# Shaping a nanobody for a helical face of a DUF4398 protein

A helical surface that mixes greasy, small polar and charged side chains poses a chemical problem. A binder must cover the hydrophobic groups without stranding polar ones away from water. The target here is a DUF4398 domain-containing protein from a Gemmatimonadaceae bacterium, and the binder is a nanobody. All structures and binding changes below come from computation, not laboratory measurement.

Target sequence: MPIPGLPEPSIRLALLALAAGLAACAGGNDPQKQLKTLQSWQASVSLTTDAVHRGWAPRRYGAQLRDRASAALNESRKAPPKAASPSALDELRRAERELAERIDTLGRAVAP

Starting nanobody: EVQLVESGGGLVQAGGSLRLSCVASGITLSKYLLAWYRQPPGNERDWVATIDLFLTYYADSVKGRFTVSRDNAKNTLYLQMNSLEPEDTATYYCWDFGNKIWGQGTLVTVSS

This is the structural model for those sequences.
Amino acid sequence: MPIPGLPEPSIRLALLALAAGLAACAGGNDPQKQLKTLQSWQASVSLTTDAVHRGWAPRRYGAQLRDRASAALNESRKAPPKAASPSALDELRRAERELAERIDTLGRAVAP
Amino acid sequence: EVQLVESGGGLVQAGGSLRLSCVASGITLSKYLLAWYRQPPGNERDWVATIDLFLTYYADSVKGRFTVSRDNAKNTLYLQMNSLEPEDTATYYCWDFGNKIWGQGTLVTVSS
């Protein structure tokens, strides 16, 4: 019998916790989970920038994504992962710098 | 072969609801940015809604009435449309930003 508290819907809760974990992180995160979240923001920001440039997404919604990605970046910087090796931490910091650069690019795409 | 196929369109009375589906075949829907657009008769294609891994975005004209969602196991993007108005009459298209592919469209007609 599986351990109580791990029902089938926990996959959906894990996905919500991933997104919420960046916003609600209080004790540090798994470094691989944190990195994957940063990389997902990188991809979303870049695709949104392209959509704004092509006129397929309104600048207002691009600005909303920029703001939320900025908040996610700030949360990542304040919540170092538990038990991260020096190389894992270096990788996270590189991903944060890359996200910051992509956020800046989106900011210019949505500027009046 | 490689295509997005929309379905679920039809004739509906004002105030009614429809659920559109966009099924990818021959390719996996991008995990990042997917969107719905619509083309009213005699008009240009307008953006309706976007879903990325973290957030959903809606055009002001549909906010609160339409909900975009996805089911990765079924390789399908959805648009739940409630409280339909005659102004919602259009051909609805799905777009996959990552794979850069359009669907063929499904017609929605909302009668008074």

Numbering runs sequentially along each chain and follows no antibody scheme. Residues belong to the nanobody unless assigned to the target. Each round makes substitutions in the template, the best design so far, and is compared with it. The starting design has no reliably modelled position on the target.

## CDR2 and CDR3

Problem: Round 1 combines F54L in CDR2 with F97W in CDR3. Neither phenylalanine has a known partner. What does shrinking one and enlarging the other do?

Solution: The predicted effect is negative, and the template stays. The variant also lacks a dependable placement, so contacts cannot explain the decline.

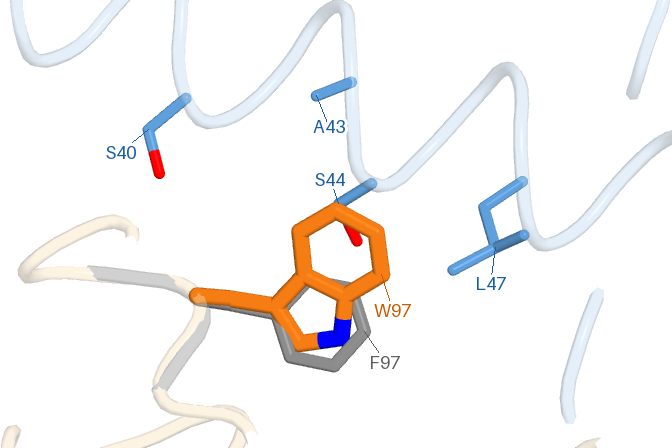
F97W near target Ser40, Ala43, Ser44 and Leu47, with the old side chain gray, the new one orange and target residues blue. These views use one predicted model apiece and draw its polar contacts as dashes; only those that persist from model to model count as bonds in the text.

Problem: Round 2 tries F54Q alone. Does a polar amide serve differently from the unplaced aromatic ring?

Solution: Predicted binding is essentially unchanged, and Phe54 remains. With neither design settled on the target, this says little about the position.

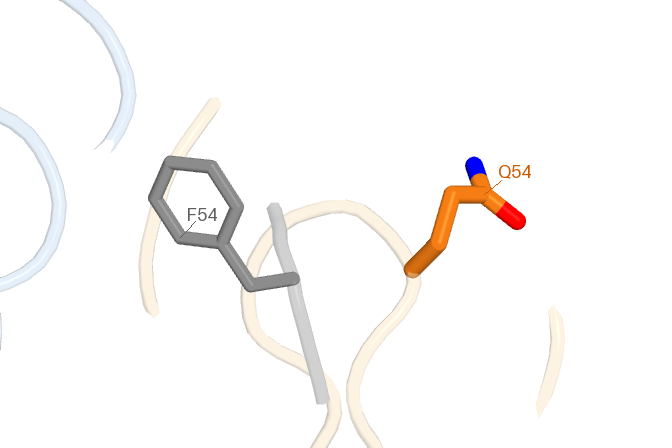
F54Q, with no target residue close enough to draw.

Problem: In round 3, L53H puts an imidazole in place of a CDR2 leucine with no established contacts. What follows?

Solution: Predicted affinity holds about level, so Leu53 stays. The histidine's hydrogen-bonding capacity brings no clear docking arrangement.

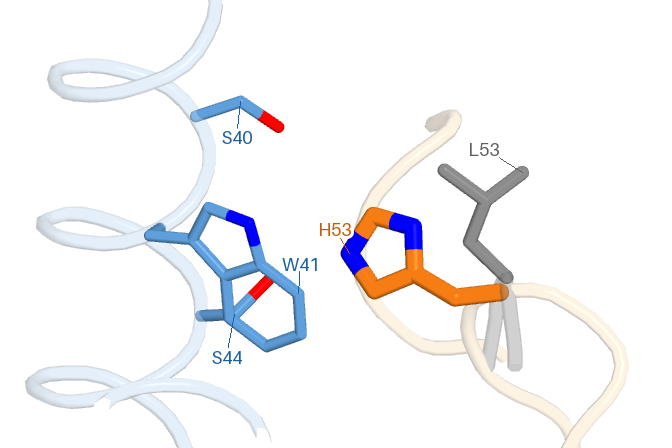
L53H near target Ser40, Trp41 and Ser44.

Problem: Round 4 reverses a CDR2 charge with D52K. Asp52 has no assignable partner. How does lysine compare?

Solution: It is predicted to diminish binding and is dropped. The complex remains undefined, leaving no structural explanation.

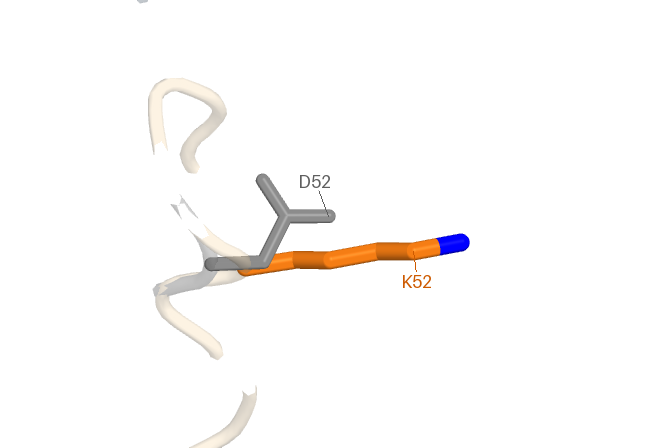
D52K, with no target residue within drawing range.

## CDR1 and the CDR2 face

Problem: Round 5 introduces K31P in CDR1, where the lysine has no known contacts. What does proline do here?

Solution: Predicted binding is improved, and K31P enters the template. The nanobody now takes a defined position, although Pro31 has no consistent contact with the target. Proline restricts the backbone, so it may hold CDR1 in a useful shape. Losing the lysine's charge could also matter.

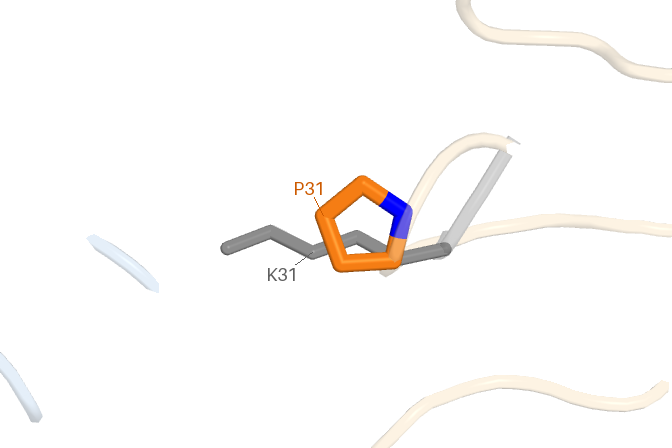
K31P, with no target residue near enough to show.

Problem: Round 6 pairs L55I with W95F. In CDR2, Leu55 nestles against target Tyr61, Gln64, Leu65 and Arg68. In CDR3, Trp95 rests on target Trp56. Are these similar side chains interchangeable?

Solution: Predicted affinity falls, and the template is kept. Phe95 still meets target Trp56, but Ile55 loses leucine's contacts. The nanobody moves, and Phe54 gives up its packing with target Ser44 and backbone hydrogen bond to target Arg68. Trp47 gains contact with target Tyr61, and Lys100 a salt bridge to target Asp50. Isoleucine's branch near the backbone may fit poorly, though neither substitution is isolated.

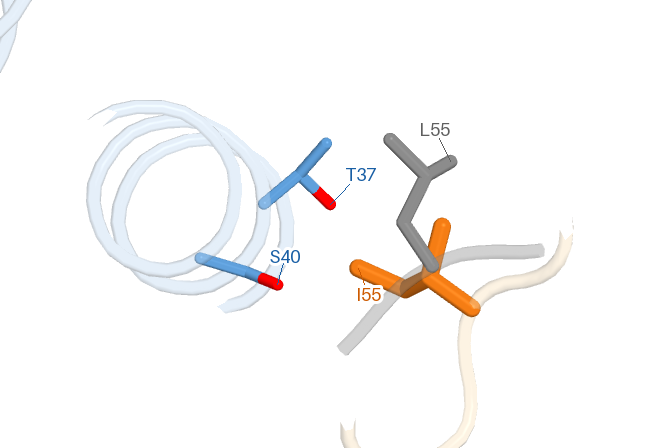
L55I, with target Thr37 and Ser40.

Problem: Round 7 makes Y32S and L55F. Tyr32 in CDR1 covers target Ser40, Ala43 and Leu47, while Leu55 lies in its patch around target Tyr61 and Leu65. What happens when one shrinks and the other grows?

Solution: The pair is expected to reduce affinity and is set aside. Ser32 only grazes target Ser44, and Phe55 lies against target Trp41 and Arg68. The repositioned nanobody gains contacts through Leu33, Trp47 and Tyr57, but loses Asp52's hydrogen bond to target Ser44 and Phe54's hold on target Ser44 and Arg68. Lost ring coverage or an oversized residue 55 could be responsible.

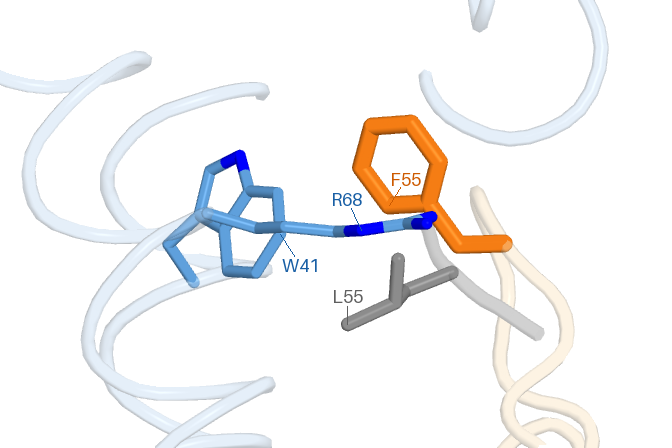
L55F beside target Trp41 and Arg68.

Problem: Round 8 trims two aromatics with Y57G and W95I. Tyr57 in CDR2 spreads over target Pro58, Arg60, Tyr61 and Gln64, and Trp95 meets target Trp56. How does the leaner surface fare?

Solution: Predicted affinity rises sharply, and both substitutions join the template. Gly57 just brushes target Tyr61, while Ile95 keeps the contact with target Trp56. The nanobody reseats and gains hydrogen bonds from Tyr32 to target Ser40, from Tyr37 to the backbone of target Ala57, and from the Leu55 backbone to target Tyr61. Removing tyrosine's bulk may permit a closer fit, but the pair shares the credit.

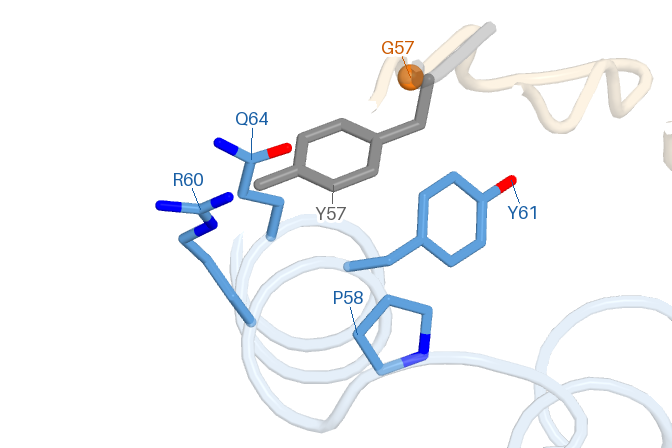
Y57G, with target Pro58, Arg60, Tyr61 and Gln64.

Problem: Round 9 combines Y32A and T50I. Tyr32 hydrogen-bonds to target Ser40 and also covers target Ala43, Ser44 and Leu47. Thr50 in CDR2 touches target Tyr61. What comes of removing both hydroxyl-bearing side chains?

Solution: Predicted binding is reduced, so neither is retained. Ile50 reaches target Ala57 as well as Tyr61, but Ala32 only skims target Ser44 and Leu47. The nanobody also shifts, parting Leu33 from target Thr48. Losing the tyrosine is a plausible cause, though T50I may contribute.

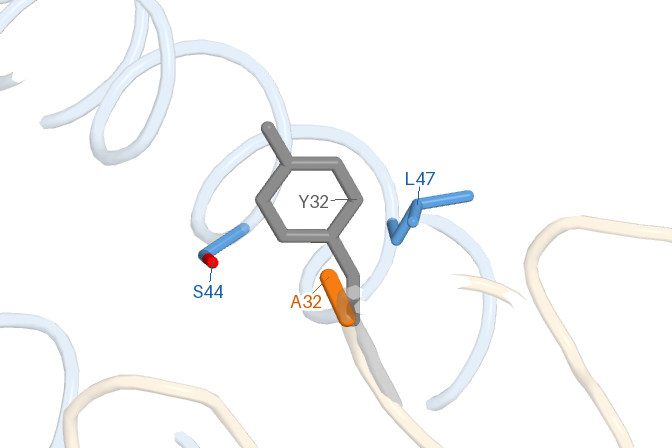
Y32A near target Ser44 and Leu47.

## CDR3 and the neighbouring loops

Problem: Round 10 adds a side chain to CDR3 with G98H. Gly98 makes only glancing contact with target Leu47. Does a ring change matters?

Solution: The predicted effect is roughly neutral, and Gly98 stays. His98 does lean on target Leu47, but that gain may be offset by the cost of burying a polar ring.

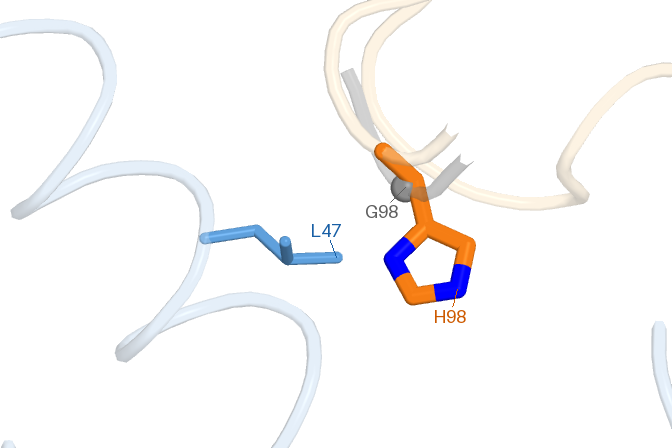
G98H beside target Leu47.

Problem: Round 11 makes L33N and D52T. Leu33 in CDR1 sits against target Leu47 and Thr48, and Asp52 hydrogen-bonds to target Ser44. How do two small, neutral polar residues perform?

Solution: Predicted affinity falls steeply, and the template stands. Asn33 scarcely reaches target Leu47, while Thr52 switches to target Tyr61, touching it and forming a hydrogen bond. In the altered arrangement, Trp47 and Lys100 gain contacts, but Tyr32 leaves target Ser40 and Ala43. Together the substitutions seem to loosen the grip on this helix.

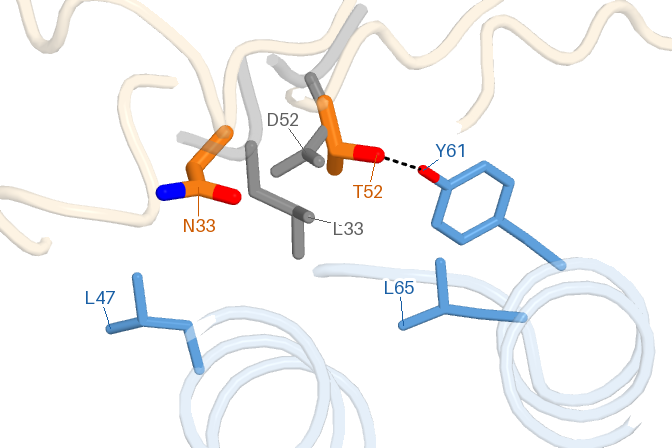
D52T and L33N, with target Leu47, Tyr61 and Leu65.

Problem: Round 12 tries L33H and returns tryptophan to CDR3 with I95W. Leu33 contacts target Leu47 and Thr48, and Ile95 contacts target Trp56. What do two rings bring?

Solution: They are predicted to boost binding, and both are carried forward. His33 hydrogen-bonds to target Thr48 and fits against it and target Ala51 and Tyr61. Trp95 keeps target Trp56 as its partner. As the nanobody adjusts, Phe97 gains target Leu47, while Tyr37 loses its bond to the backbone of target Ala57. Histidine may suit this spot by offering both polarity and a flat packing surface, although its share is not isolated.

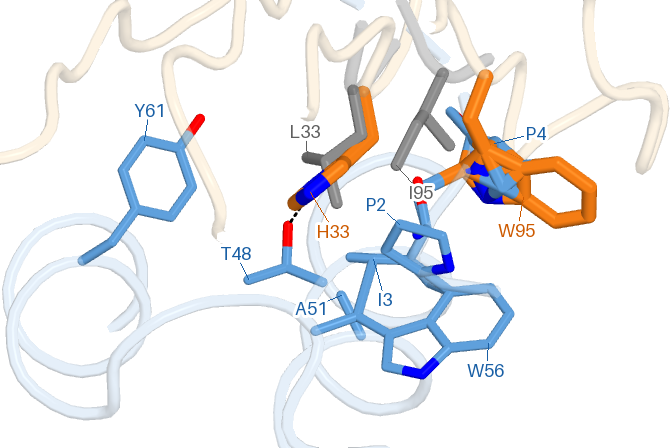
L33H and I95W, with target residues including Thr48, Ala51, Trp56 and Tyr61.

Problem: Round 13 introduces L55P. Leu55 fills the patch formed by target Tyr61, Gln64, Leu65 and Arg68, and its backbone hydrogen-bonds to target Tyr61. What does proline do in this loop?

Solution: The predicted effect is strongly negative, and Leu55 stays. The variant can no longer be placed reliably. Proline lacks leucine's reach and a backbone NH, and it constrains the loop, so it probably disrupts both packing and hydrogen bonding.

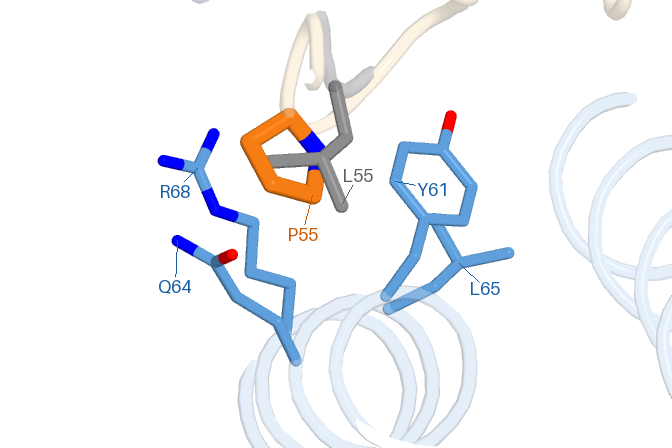
L55P, with target Tyr61, Gln64, Leu65 and Arg68.

Problem: Round 14 combines A59Q and W95G. Ala59 in CDR2 lightly touches target Arg60, and Trp95 lies against target Trp56. What is the net result?

Solution: Predicted binding is about unchanged, so the template is retained. Neither new residue keeps a regular target contact. Trp95 appears dispensable, perhaps because Tyr37, Phe97 and Trp102 also surround target Trp56 in the template, though compensation by Gln59 cannot be excluded.

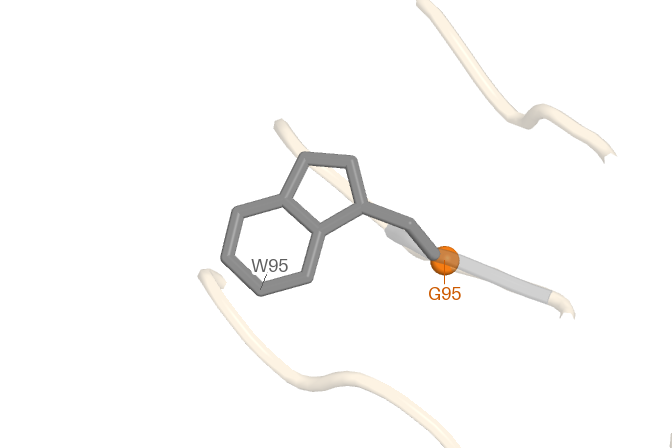
W95G, with no target residue close enough to appear.

## Side chains along CDR1 and CDR2

Problem: Round 15 makes F54N. Phe54 lies across target Ser40, Trp41 and Ser44, with a backbone hydrogen bond to target Arg68. Can an amide take over?

Solution: Predicted binding is greatly reduced, and the substitution is discarded. No dependable complex remains. Asparagine probably cannot replace the ring's broad hydrophobic surface. Glutamine's neutral result in round 2 is compatible with this, since that template had no defined interface to lose.

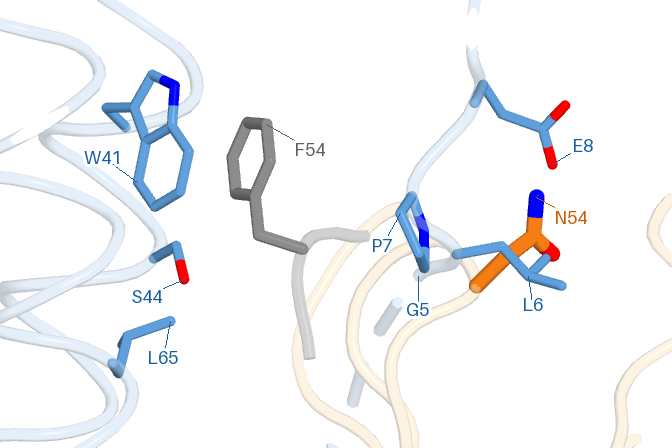
F54N, with target residues including Trp41, Ser44 and Leu65.

Problem: In round 16, A59K lengthens the residue that just reaches target Arg60. How does lysine fare?

Solution: It is expected to reduce affinity markedly, so Ala59 remains. Lys59 finds no lasting partner, and contacts alone do not explain the loss. Repulsion from target Arg60 is plausible, and would fit the apparent tolerance of uncharged glutamine in round 14.

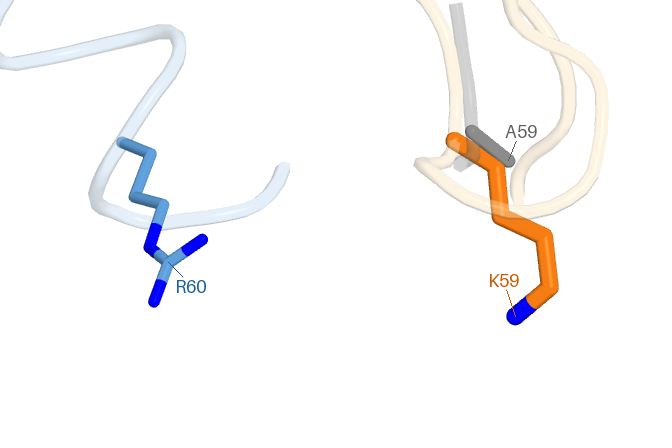
A59K near target Arg60.

Problem: Round 17 places A35E at the end of CDR1, where alanine has no consistent target contact. Does this position matter?

Solution: Predicted affinity drops heavily, and Ala35 is kept. The nanobody loses its defined placement. This position typically lies tucked among neighbouring side chains, so glutamate may crowd them or bury an unpaired charge.

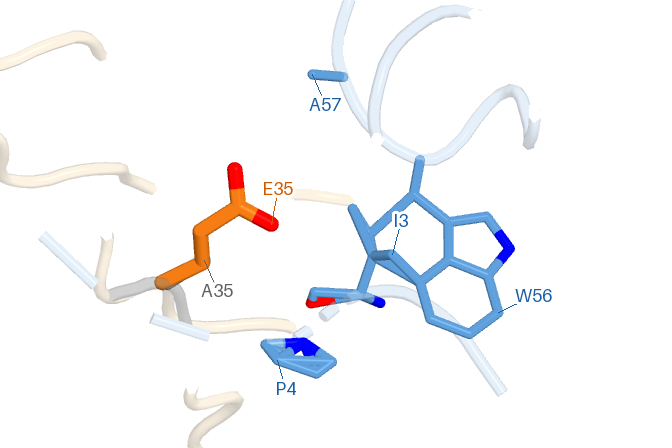
A35E, with target Ile3, Pro4, Trp56 and Ala57.

Problem: Round 18 pairs Y32S with L53F. Tyr32 bonds to target Ser40 and covers the helix through target Leu47, while Leu53 only grazes target Ser40. What happens when the ring moves from CDR1 to CDR2?

Solution: The pair is predicted to diminish binding severely and is not adopted. Its docking becomes uncertain. Every variant lacking Tyr32 fares worse, which suggests the tyrosine matters, but each carries a second substitution.

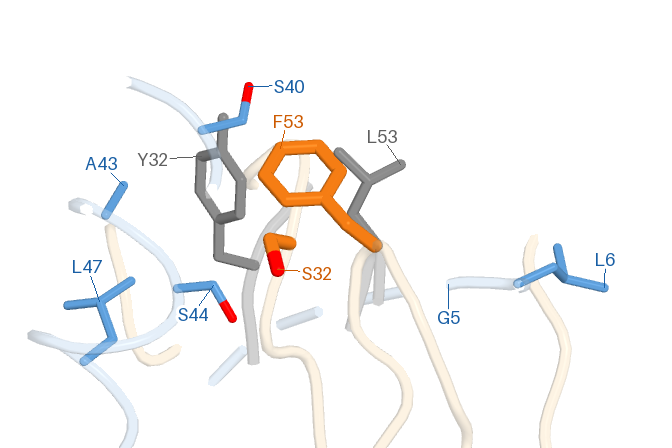
Y32S and L53F, with target residues including Ser40, Ala43, Ser44 and Leu47.

Problem: Round 19 tries G57E. Gly57 makes only faint contact with target Tyr61. What does an acidic side chain contribute?

Solution: The predicted effect is large and negative, so Gly57 stays. Glu57 rests against target Tyr61 and Gln64 and hydrogen-bonds to the latter, but the nanobody moves and His33 loses its bond to target Thr48. Like tyrosine earlier, glutamate may make local contacts at the expense of the overall fit.

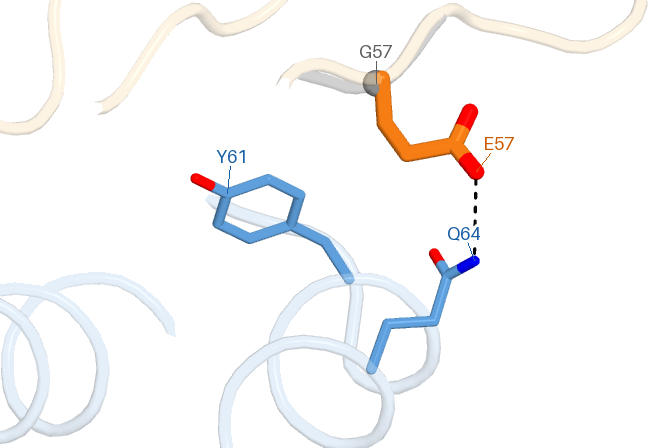
G57E beside target Tyr61 and Gln64.

## The whole interface

The best design is the round 12 template, which differs from the start by K31P, L33H and Y57G. Its predicted binding is greatly improved, and its interface is modelled with confidence.

Final nanobody: EVQLVESGGGLVQAGGSLRLSCVASGITLSPYHLAWYRQPPGNERDWVATIDLFLTGYADSVKGRFTVSRDNAKNTLYLQMNSLEPEDTATYYCWDFGNKIWGQGTLVTVSS

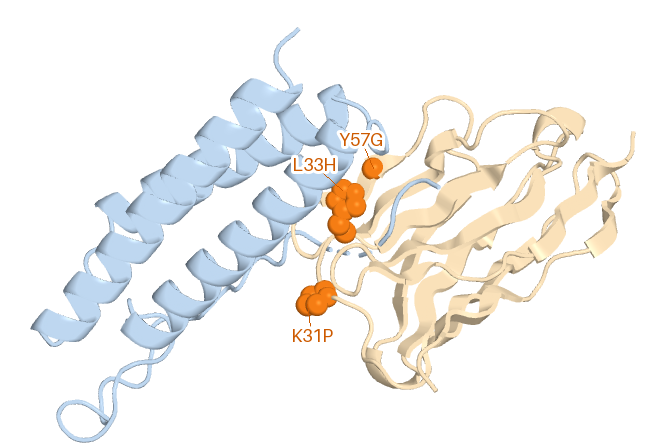
The final complex, with the target pale blue, the nanobody pale orange and side chains that differ from the start as orange spheres.

Along the target helix from Ser40 to Ala51, the predictions favor rings supported by hydrogen bonds. Tyr32 and Phe54 supply broad coverage, while Tyr32, Asp52 and His33 bond to the hydroxyl-bearing target residues Ser40, Ser44 and Thr48, respectively. The target patch from Tyr61 to Arg68 favors leucine at 55, with backbone hydrogen bonds from positions 54 and 55.

Target Trp56 is surrounded by Phe97, Trp95 and the framework aromatics Tyr37 and Trp102, although position 95 appears tolerant. Trp47 and Thr50 flank target Tyr61, and framework Asp60 forms a salt bridge with target Arg60.

Away from the main contacts, the predictions favor proline at 31, glycine at 57 and alanine at 35. They argue against shrinking Tyr32 or Phe54, reshaping Leu55, placing glutamate at 35 or 57, and putting lysine at 59 near target Arg60. On this target, an added contact appears useful only when the rest of the nanobody stays well seated.